# Substitutions in a nanobody against a Leptospira PF08922 domain protein

The surface this nanobody covers on its target, a PF08922 domain protein from Leptospira, has two parts. One is a helical face that mixes charged side chains with isoleucines and threonines. The other is formed by strands from the two ends of the chain. All binding described here, structures and outcomes alike, comes from computational prediction rather than laboratory measurement.

Target sequence: MNSVTIQFQATVWIYPGKGGWHFLTLPVKISKEIRTILDKTHRSWGMIPVLAKIGITSWNTSIFPEKNSIKYVLPLKANVRKKEKITVNQKVRVSITIQF

Starting nanobody: QVQLVESGGGLVQAGGSLRLSCAASGFTVDDFAVGWYRQAPGKQRELVAAIGAGGGRISGDSVKGRFTISRGNAKNTVYLQMNSLSVEDTAVYYCARNKLPYGVMISPSDAGYWGQGTQVTVSS

Structure prediction before any mutation:
Amino acid sequence: MNSVTIQFQATVWIYPGKGGWHFLTLPVKISKEIRTILDKTHRSWGMIPVLAKIGITSWNTSIFPEKNSIKYVLPLKANVRKKEKITVNQKVRVSITIQF
Amino acid sequence: QVQLVESGGGLVQAGGSLRLSCAASGFTVDDFAVGWYRQAPGKQRELVAAIGAGGGRISGDSVKGRFTISRGNAKNTVYLQMNSLSVEDTAVYYCARNKLPYGVMISPSDAGYWGQGTQVTVSS
């Protein structure tokens, strides 16, 4: 079973609306690389399960295609933000691992 | 003219470490997937590790956790750090580049260019 691990930095933003969801946007070059892997392994460009890590905290989640963009977004759960002291507009370093 | 030149192979004792380098010319290493394959006697060439244009690092199943791929864009070079070596790691190691920009390398057929190879021999 192959995996790909990607590290990137992104600034935390809040989705406008109810719930106060926090996200990171994956850079375009990384998002294109992920789409190429999905194409090569015959998977759709939809939601992709990932193992995410910030600092010492790892968690299972998914990345989602951003509307009207080739980019993906990564949600930041409240318990992860509390553990790693993450706030809106903060630049964070994150790694994600995708099995394929 | 695409060129890939491997260095750093040699004889090493089991449990030891070795660092391979792949100096590239004729293209920029962060525009293509570049990686390492290996071929042991009597076996087929297999993926060791690859790094994509976006920086995603793919590891082959046989080496997971022991080998780390990286690149130095200033020297246009891709590196393979090999730790915890065993006799089963004895092989010729080849640097390879993908045929297309932004592609990924998983199987040997994904490579469009190959280096000449460097021998790694692990003694018990």

Residues are numbered sequentially along each chain, without an antibody numbering scheme. Each candidate makes one substitution in the working design, the best nanobody so far, and is compared with it.

1. What does V104A, which shortens a hydrophobic side chain in CDR3, do to the starting design? Result: It underperforms in silico by a wide margin. Binder Val104 rests against Thr36, Ile37 and Lys40 on the target helix, whereas the alanine candidate cannot be placed reliably on the target. The two lost methyl groups probably supply important packing.

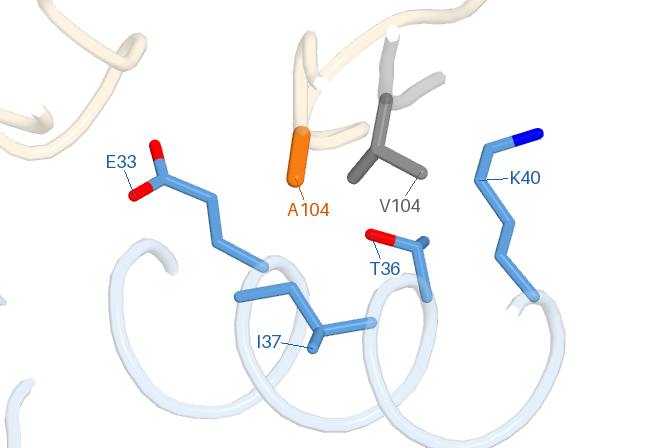
V104A beside target Glu33, Thr36, Ile37 and Lys40, with the old side chain gray, the new one orange and target residues blue. In every panel, a dashed line is a polar contact in that particular model; the text follows the consensus of the predictions, so the two can differ.

2. What happens when G56N puts an amide side chain into CDR2? Result: The candidate heavily underperforms the working design in silico. The backbone of binder Gly56 hydrogen-bonds to target Glu33, and with asparagine no dependable complex emerges. The loop may need glycine's small size or conformational freedom to present that backbone.

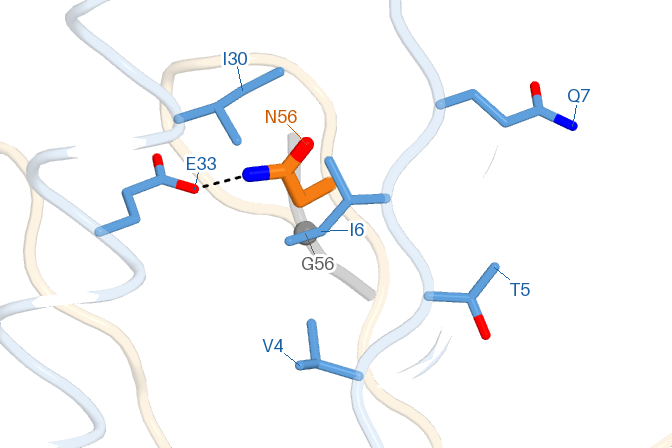
G56N with target Val4, Thr5, Ile6, Gln7, Ile30 and Glu33.

3. How does the same exchange fare two residues earlier, as G54N? Result: In silico, it underperforms severely. Binder Gly54 also makes a backbone hydrogen bond to target Glu33, and asparagine leaves the binding arrangement uncertain. An amide may be hard to accommodate so close to the helix.

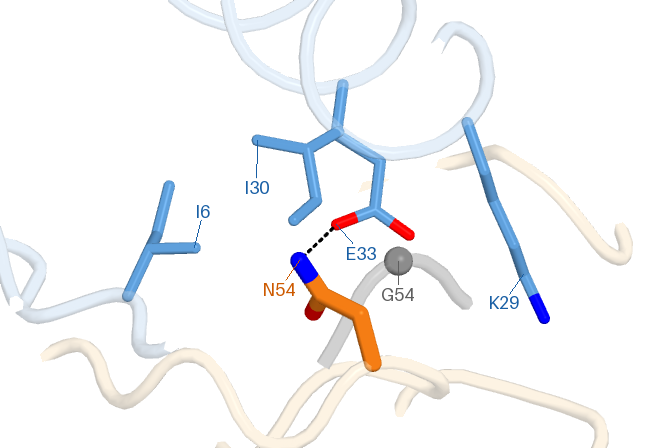
G54N with target Ile6, Lys29, Ile30 and Glu33.

4. What follows from V104P, which brings a ring into the CDR3 backbone? Result: Proline greatly underperforms valine in silico. The packing of binder Val104 against target Thr36, Ile37 and Lys40 gives way to an unreliable model of the complex. Proline is close to valine in size, so its shape or its restriction of the backbone is the likelier problem.

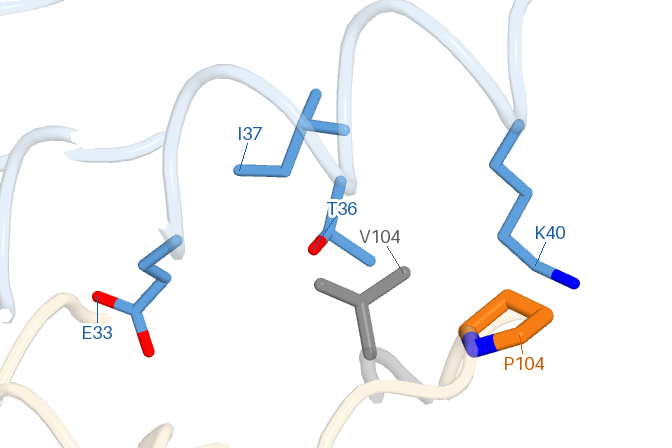
V104P laid onto the earlier design's pose, with target Glu33, Thr36, Ile37 and Lys40.

5. What is the effect of S59N, a swap of polar residues in CDR2? Result: The candidate roughly matches the working design in silico and is not carried forward. Binder Ser59 only grazes target Asn2 and Ser3, and asparagine finds no consistent partner. Elsewhere, binder Asp30 gains a salt bridge to target Lys29, without any clear overall benefit.

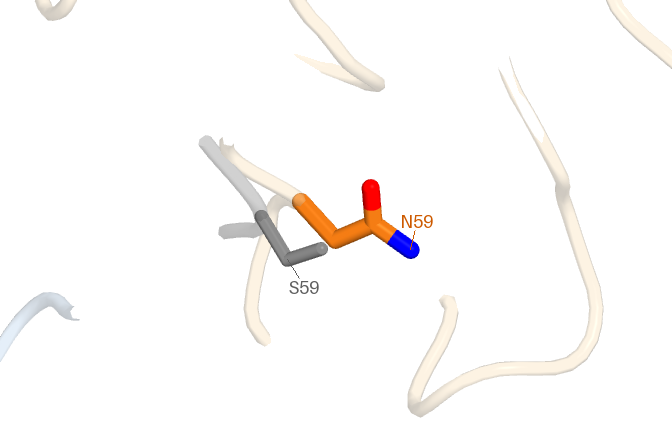
S59N in the binder, with no target residue close enough to be drawn.

6. How does G54S, which adds a small side chain with a hydroxyl, compare? Result: It far outperforms the working design in silico and takes its place. Binder Ser54 keeps the backbone hydrogen bond to target Glu33 and also bonds to it through the side chain, while binder Ala53 loses its backbone bond to target Lys29. Serine seems short enough to fit where asparagine does not, and its hydroxyl is a natural donor to a carboxylate.

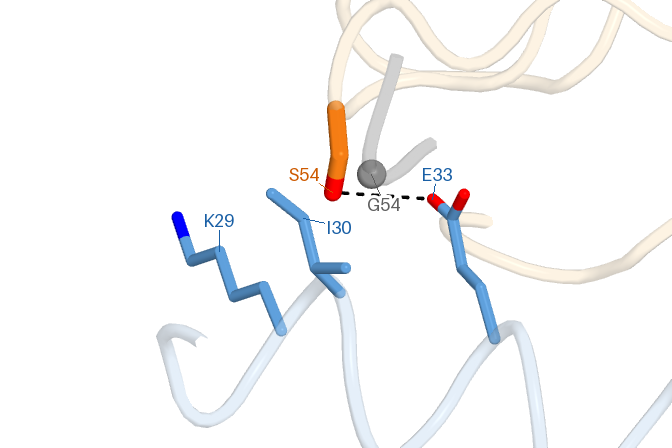
G54S with target Lys29, Ile30 and Glu33.

7. With Ser54 in the binder, what does D110Q do in CDR3? Result: This candidate underperforms sharply in silico. Binder Asp110 forms a salt bridge with target Lys40, and the glutamine version has no trustworthy bound position. Glutamine is both neutral and longer, so this comparison alone cannot separate charge from reach.

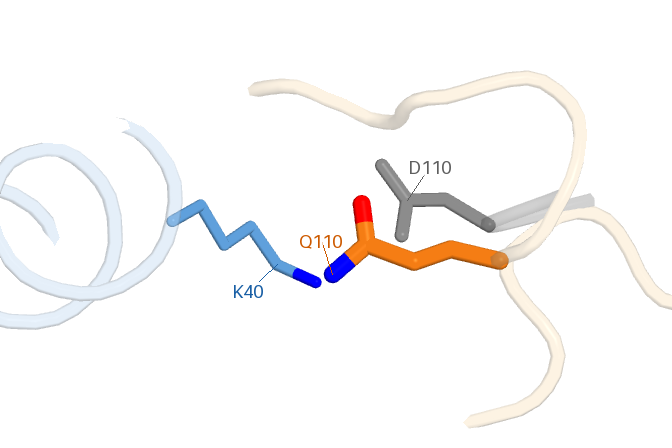
D110Q laid onto the earlier design's pose, with target Lys40.

8. What comes of placing an aromatic ring in CDR2 through S59Y? Result: Tyrosine underperforms serine in silico by a large amount. In the working design, binder Ser59 now shares a backbone-to-backbone hydrogen bond with target Ser3, but with tyrosine the complex is poorly defined. Since asparagine is tolerated in the starting design, the ring's bulk may be what disturbs this close approach.

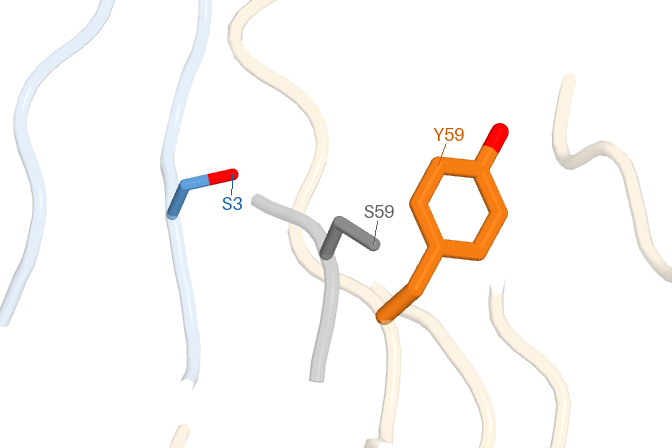
S59Y with target Ser3.

9. How does the nanobody respond to D110G, which removes a side chain altogether? Result: It underperforms in silico, and the gap is large. No convincing complex replaces the one in which binder Asp110 pairs with target Lys40. Glycine cannot supply that salt bridge, and it may also loosen CDR3.

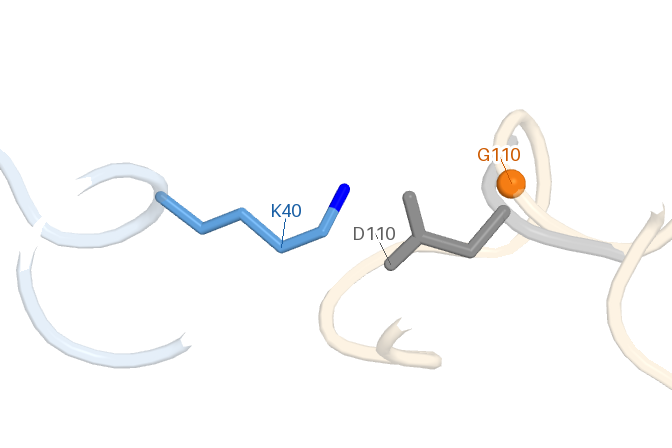
D110G laid onto the earlier design's pose, with target Lys40.

10. What about D110N, which exchanges the carboxylate for an amide of similar size? Result: Asparagine, too, greatly underperforms in silico. It has no charge to offer target Lys40, and the nanobody's placement becomes uncertain. Because the shape hardly changes, this is the strongest sign that the negative charge of binder Asp110 is what matters.

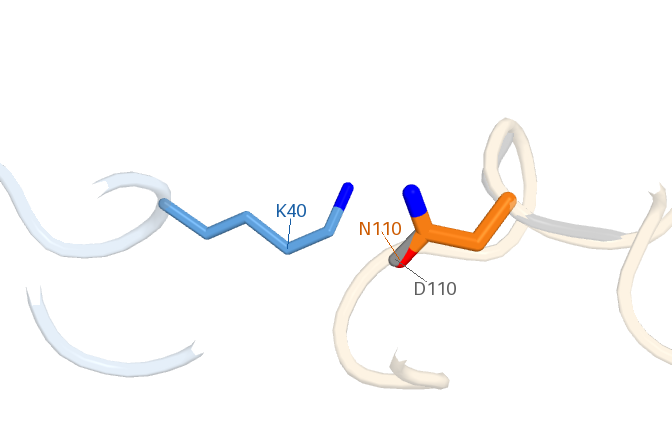
D110N laid onto the earlier design's pose, with target Lys40.

11. What does A53S do by adding a hydroxyl next to binder Ser54? Result: The candidate outperforms the working design in silico and is carried forward. Alanine and serine alike only brush target Glu33, but the neighbouring Ser54 now lies against target Lys29. The benefit may therefore be indirect, through a small adjustment of the loop.

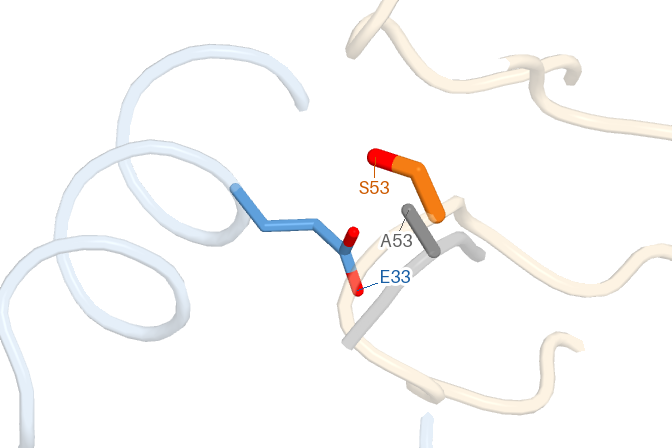
A53S with target Glu33.

12. With binder Ser53 present, how does a return to glycine, S54G, fare? Result: In silico, the reversion underperforms by a wide margin. The backbone bond to target Glu33 survives, but packing against target Lys29 disappears. Binder Arg57 and Ser59 also lose their backbone pairing with target Thr5 and Ser3, and binder Ile58 leaves target Phe100. Ser54 thus appears to help position the rest of CDR2.

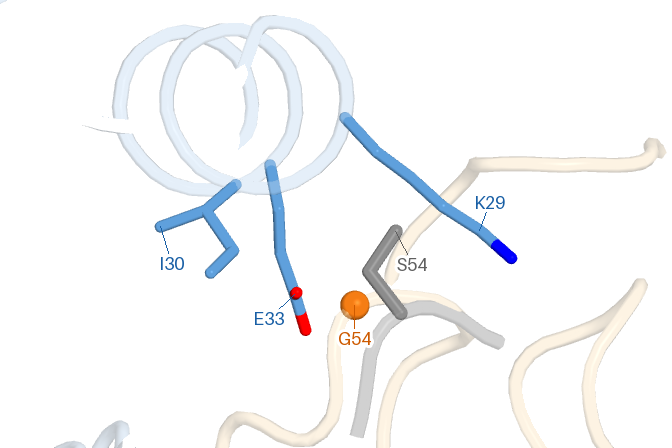
S54G with target Lys29, Ile30 and Glu33.

13. What happens when V104L lengthens a hydrophobic side chain in CDR3? Result: Leucine strongly underperforms in silico. Binder Val104 here sits against target Glu33, Ile37 and Lys40, while the leucine candidate yields no reliable docked structure. Taken with alanine and proline, this suggests that the site selects valine's compact, branched shape and that hydrophobicity alone is insufficient.

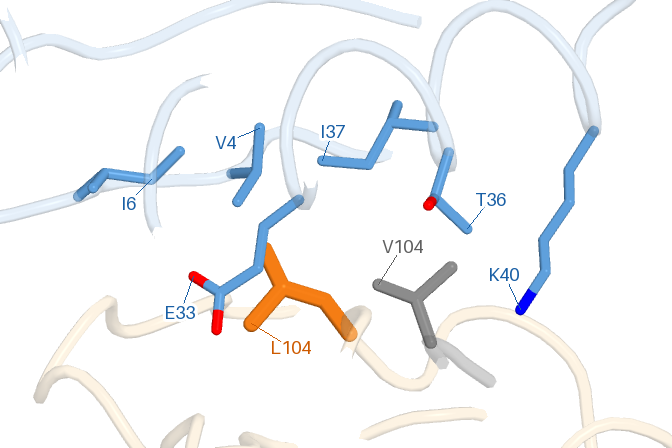
V104L with target Val4, Ile6, Glu33, Thr36, Ile37 and Lys40.

14. What does leucine do in place of a CDR2 glycine, as G52L? Result: It outperforms glycine in silico, giving a new working design. Binder Gly52 scarcely reaches target Glu33, whereas Leu52 packs against it, and binder Ser53 gains a hydrogen bond to target Lys29. Even a charged residue such as glutamate has a nonpolar stem, and leucine plausibly fills spare room beside it.

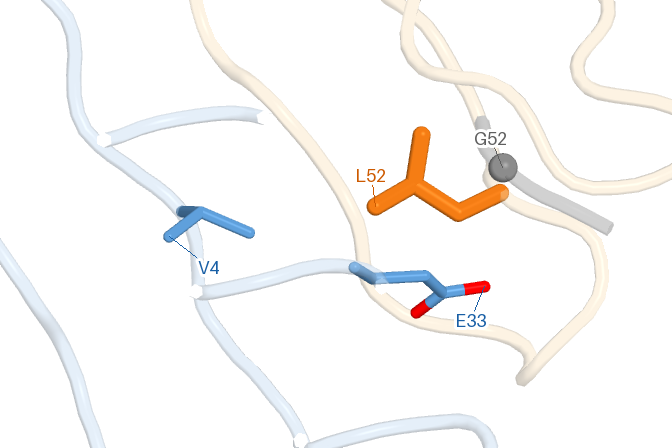
G52L with target Val4 and Glu33.

15. How does I58W, which sets a broad ring opposite the target strands, compare? Result: The candidate underperforms badly in silico. Binder Ile58 nestles against target Val4 and Phe100, but tryptophan lies against target Asn2 instead. Binder Ile106 also loses its contact with Phe100. The ring seems too large for the hydrophobic patch that the isoleucines share.

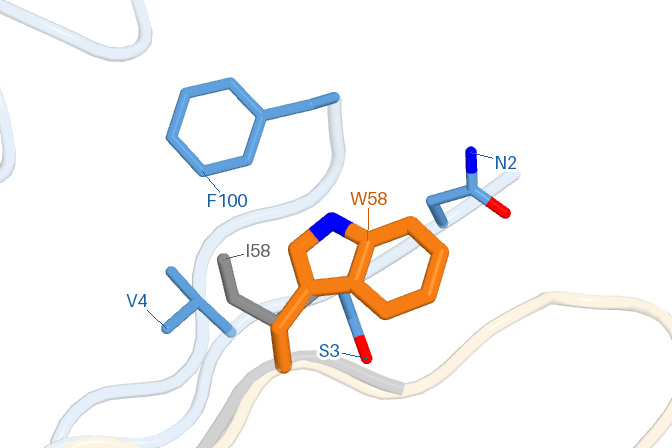
I58W with target Asn2, Ser3, Val4 and Phe100.

16. What is the effect of S54N, trading a hydroxyl for an amide? Result: Asparagine far underperforms serine in silico. It still hydrogen-bonds to target Glu33, but the backbone bond to that residue and the packing against target Lys29 are gone. Binder Ser53 also loses its bond to Lys29, and binder Val104 its contact with Glu33. As with G54N, the longer side chain probably displaces the loop.

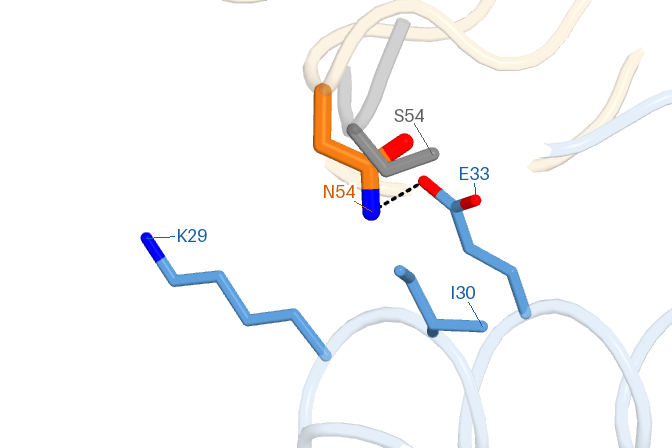
S54N with target Lys29, Ile30 and Glu33.

17. What follows when I106N makes a CDR3 side chain polar? Result: It underperforms the working design in silico. Binder Ile106 lies against target Lys40 and Phe100. Asparagine keeps the Phe100 contact and hydrogen-bonds to target Asn2, but no longer packs against Lys40. Binder Ser53 gains a backbone bond to target Glu33, and binder Tyr102 meets target Lys32. These additions apparently do not make up for isoleucine's nonpolar packing.

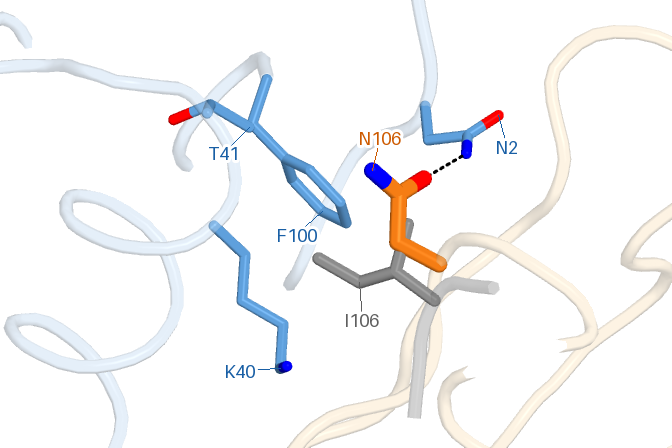
I106N with target Asn2, Lys40, Thr41 and Phe100.

18. How does S53R, which brings a positive charge into CDR2, fare? Result: It is about level with the working design in silico, and serine stays. Binder Ser53 hydrogen-bonds to target Lys29, whereas arginine places a like charge near that lysine and makes a backbone bond to target Glu33. The gain and the cost may roughly cancel.

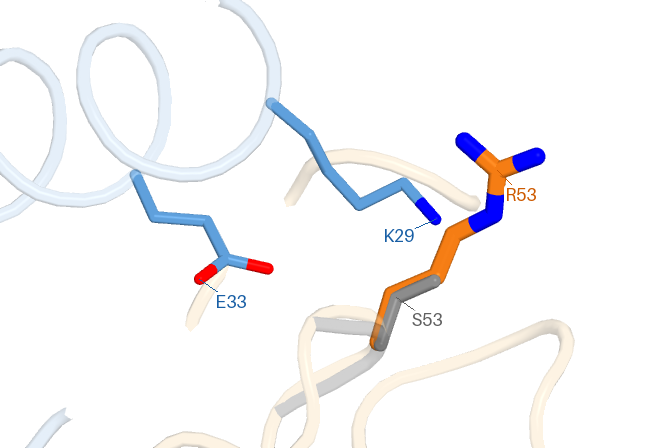
S53R with target Lys29 and Glu33.

The best design of the series is candidate 14, which carries G52L, A53S and G54S. It far outperforms the starting nanobody in silico, and its interface is predicted with confidence.

Final nanobody: QVQLVESGGGLVQAGGSLRLSCAASGFTVDDFAVGWYRQAPGKQRELVAAILSSGGRISGDSVKGRFTISRGNAKNTVYLQMNSLSVEDTAVYYCARNKLPYGVMISPSDAGYWGQGTQVTVSS

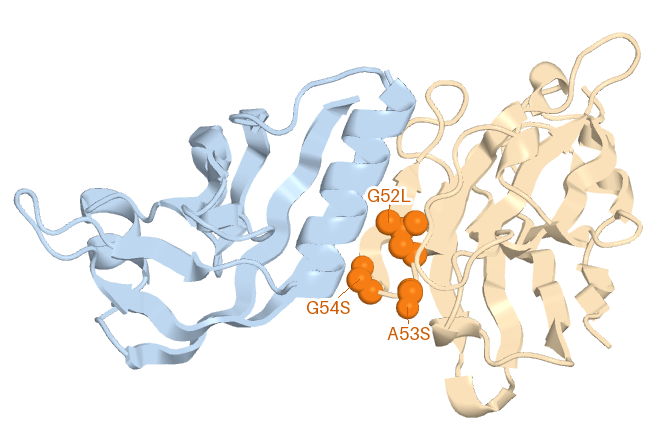
The whole final complex, with the target pale blue, the binder pale orange and the side chains that differ from the start as orange spheres.

What, then, does this target want from a binder? Around target Lys29 and Glu33, the predictions favor a closely fitted CDR2, with leucine at binder position 52 for packing, serine at 54 for hydrogen bonding and glycine at 56. Position 53 is more permissive: serine improves on alanine, and arginine does about as well as serine.

Along the target strands, the favored model pairs the backbones of binder Arg57 and Ser59 with target Thr5 and Ser3, and sets the aliphatic side chain of binder Ile58 against target Val4 and Phe100. Binder framework residue Asp61 also contacts target Met1 and Asn2, though no candidate tests it. In CDR3, the predictions favor a compact valine at 104 against the helix, a hydrophobic isoleucine at 106 against target Lys40 and Phe100, and a negatively charged aspartate at 110 to pair with that lysine.

They disfavor asparagine at binder positions 54, 56 and 106, large aromatic rings at 58 and 59, changes of size or shape at 104, and loss of the charge at 110.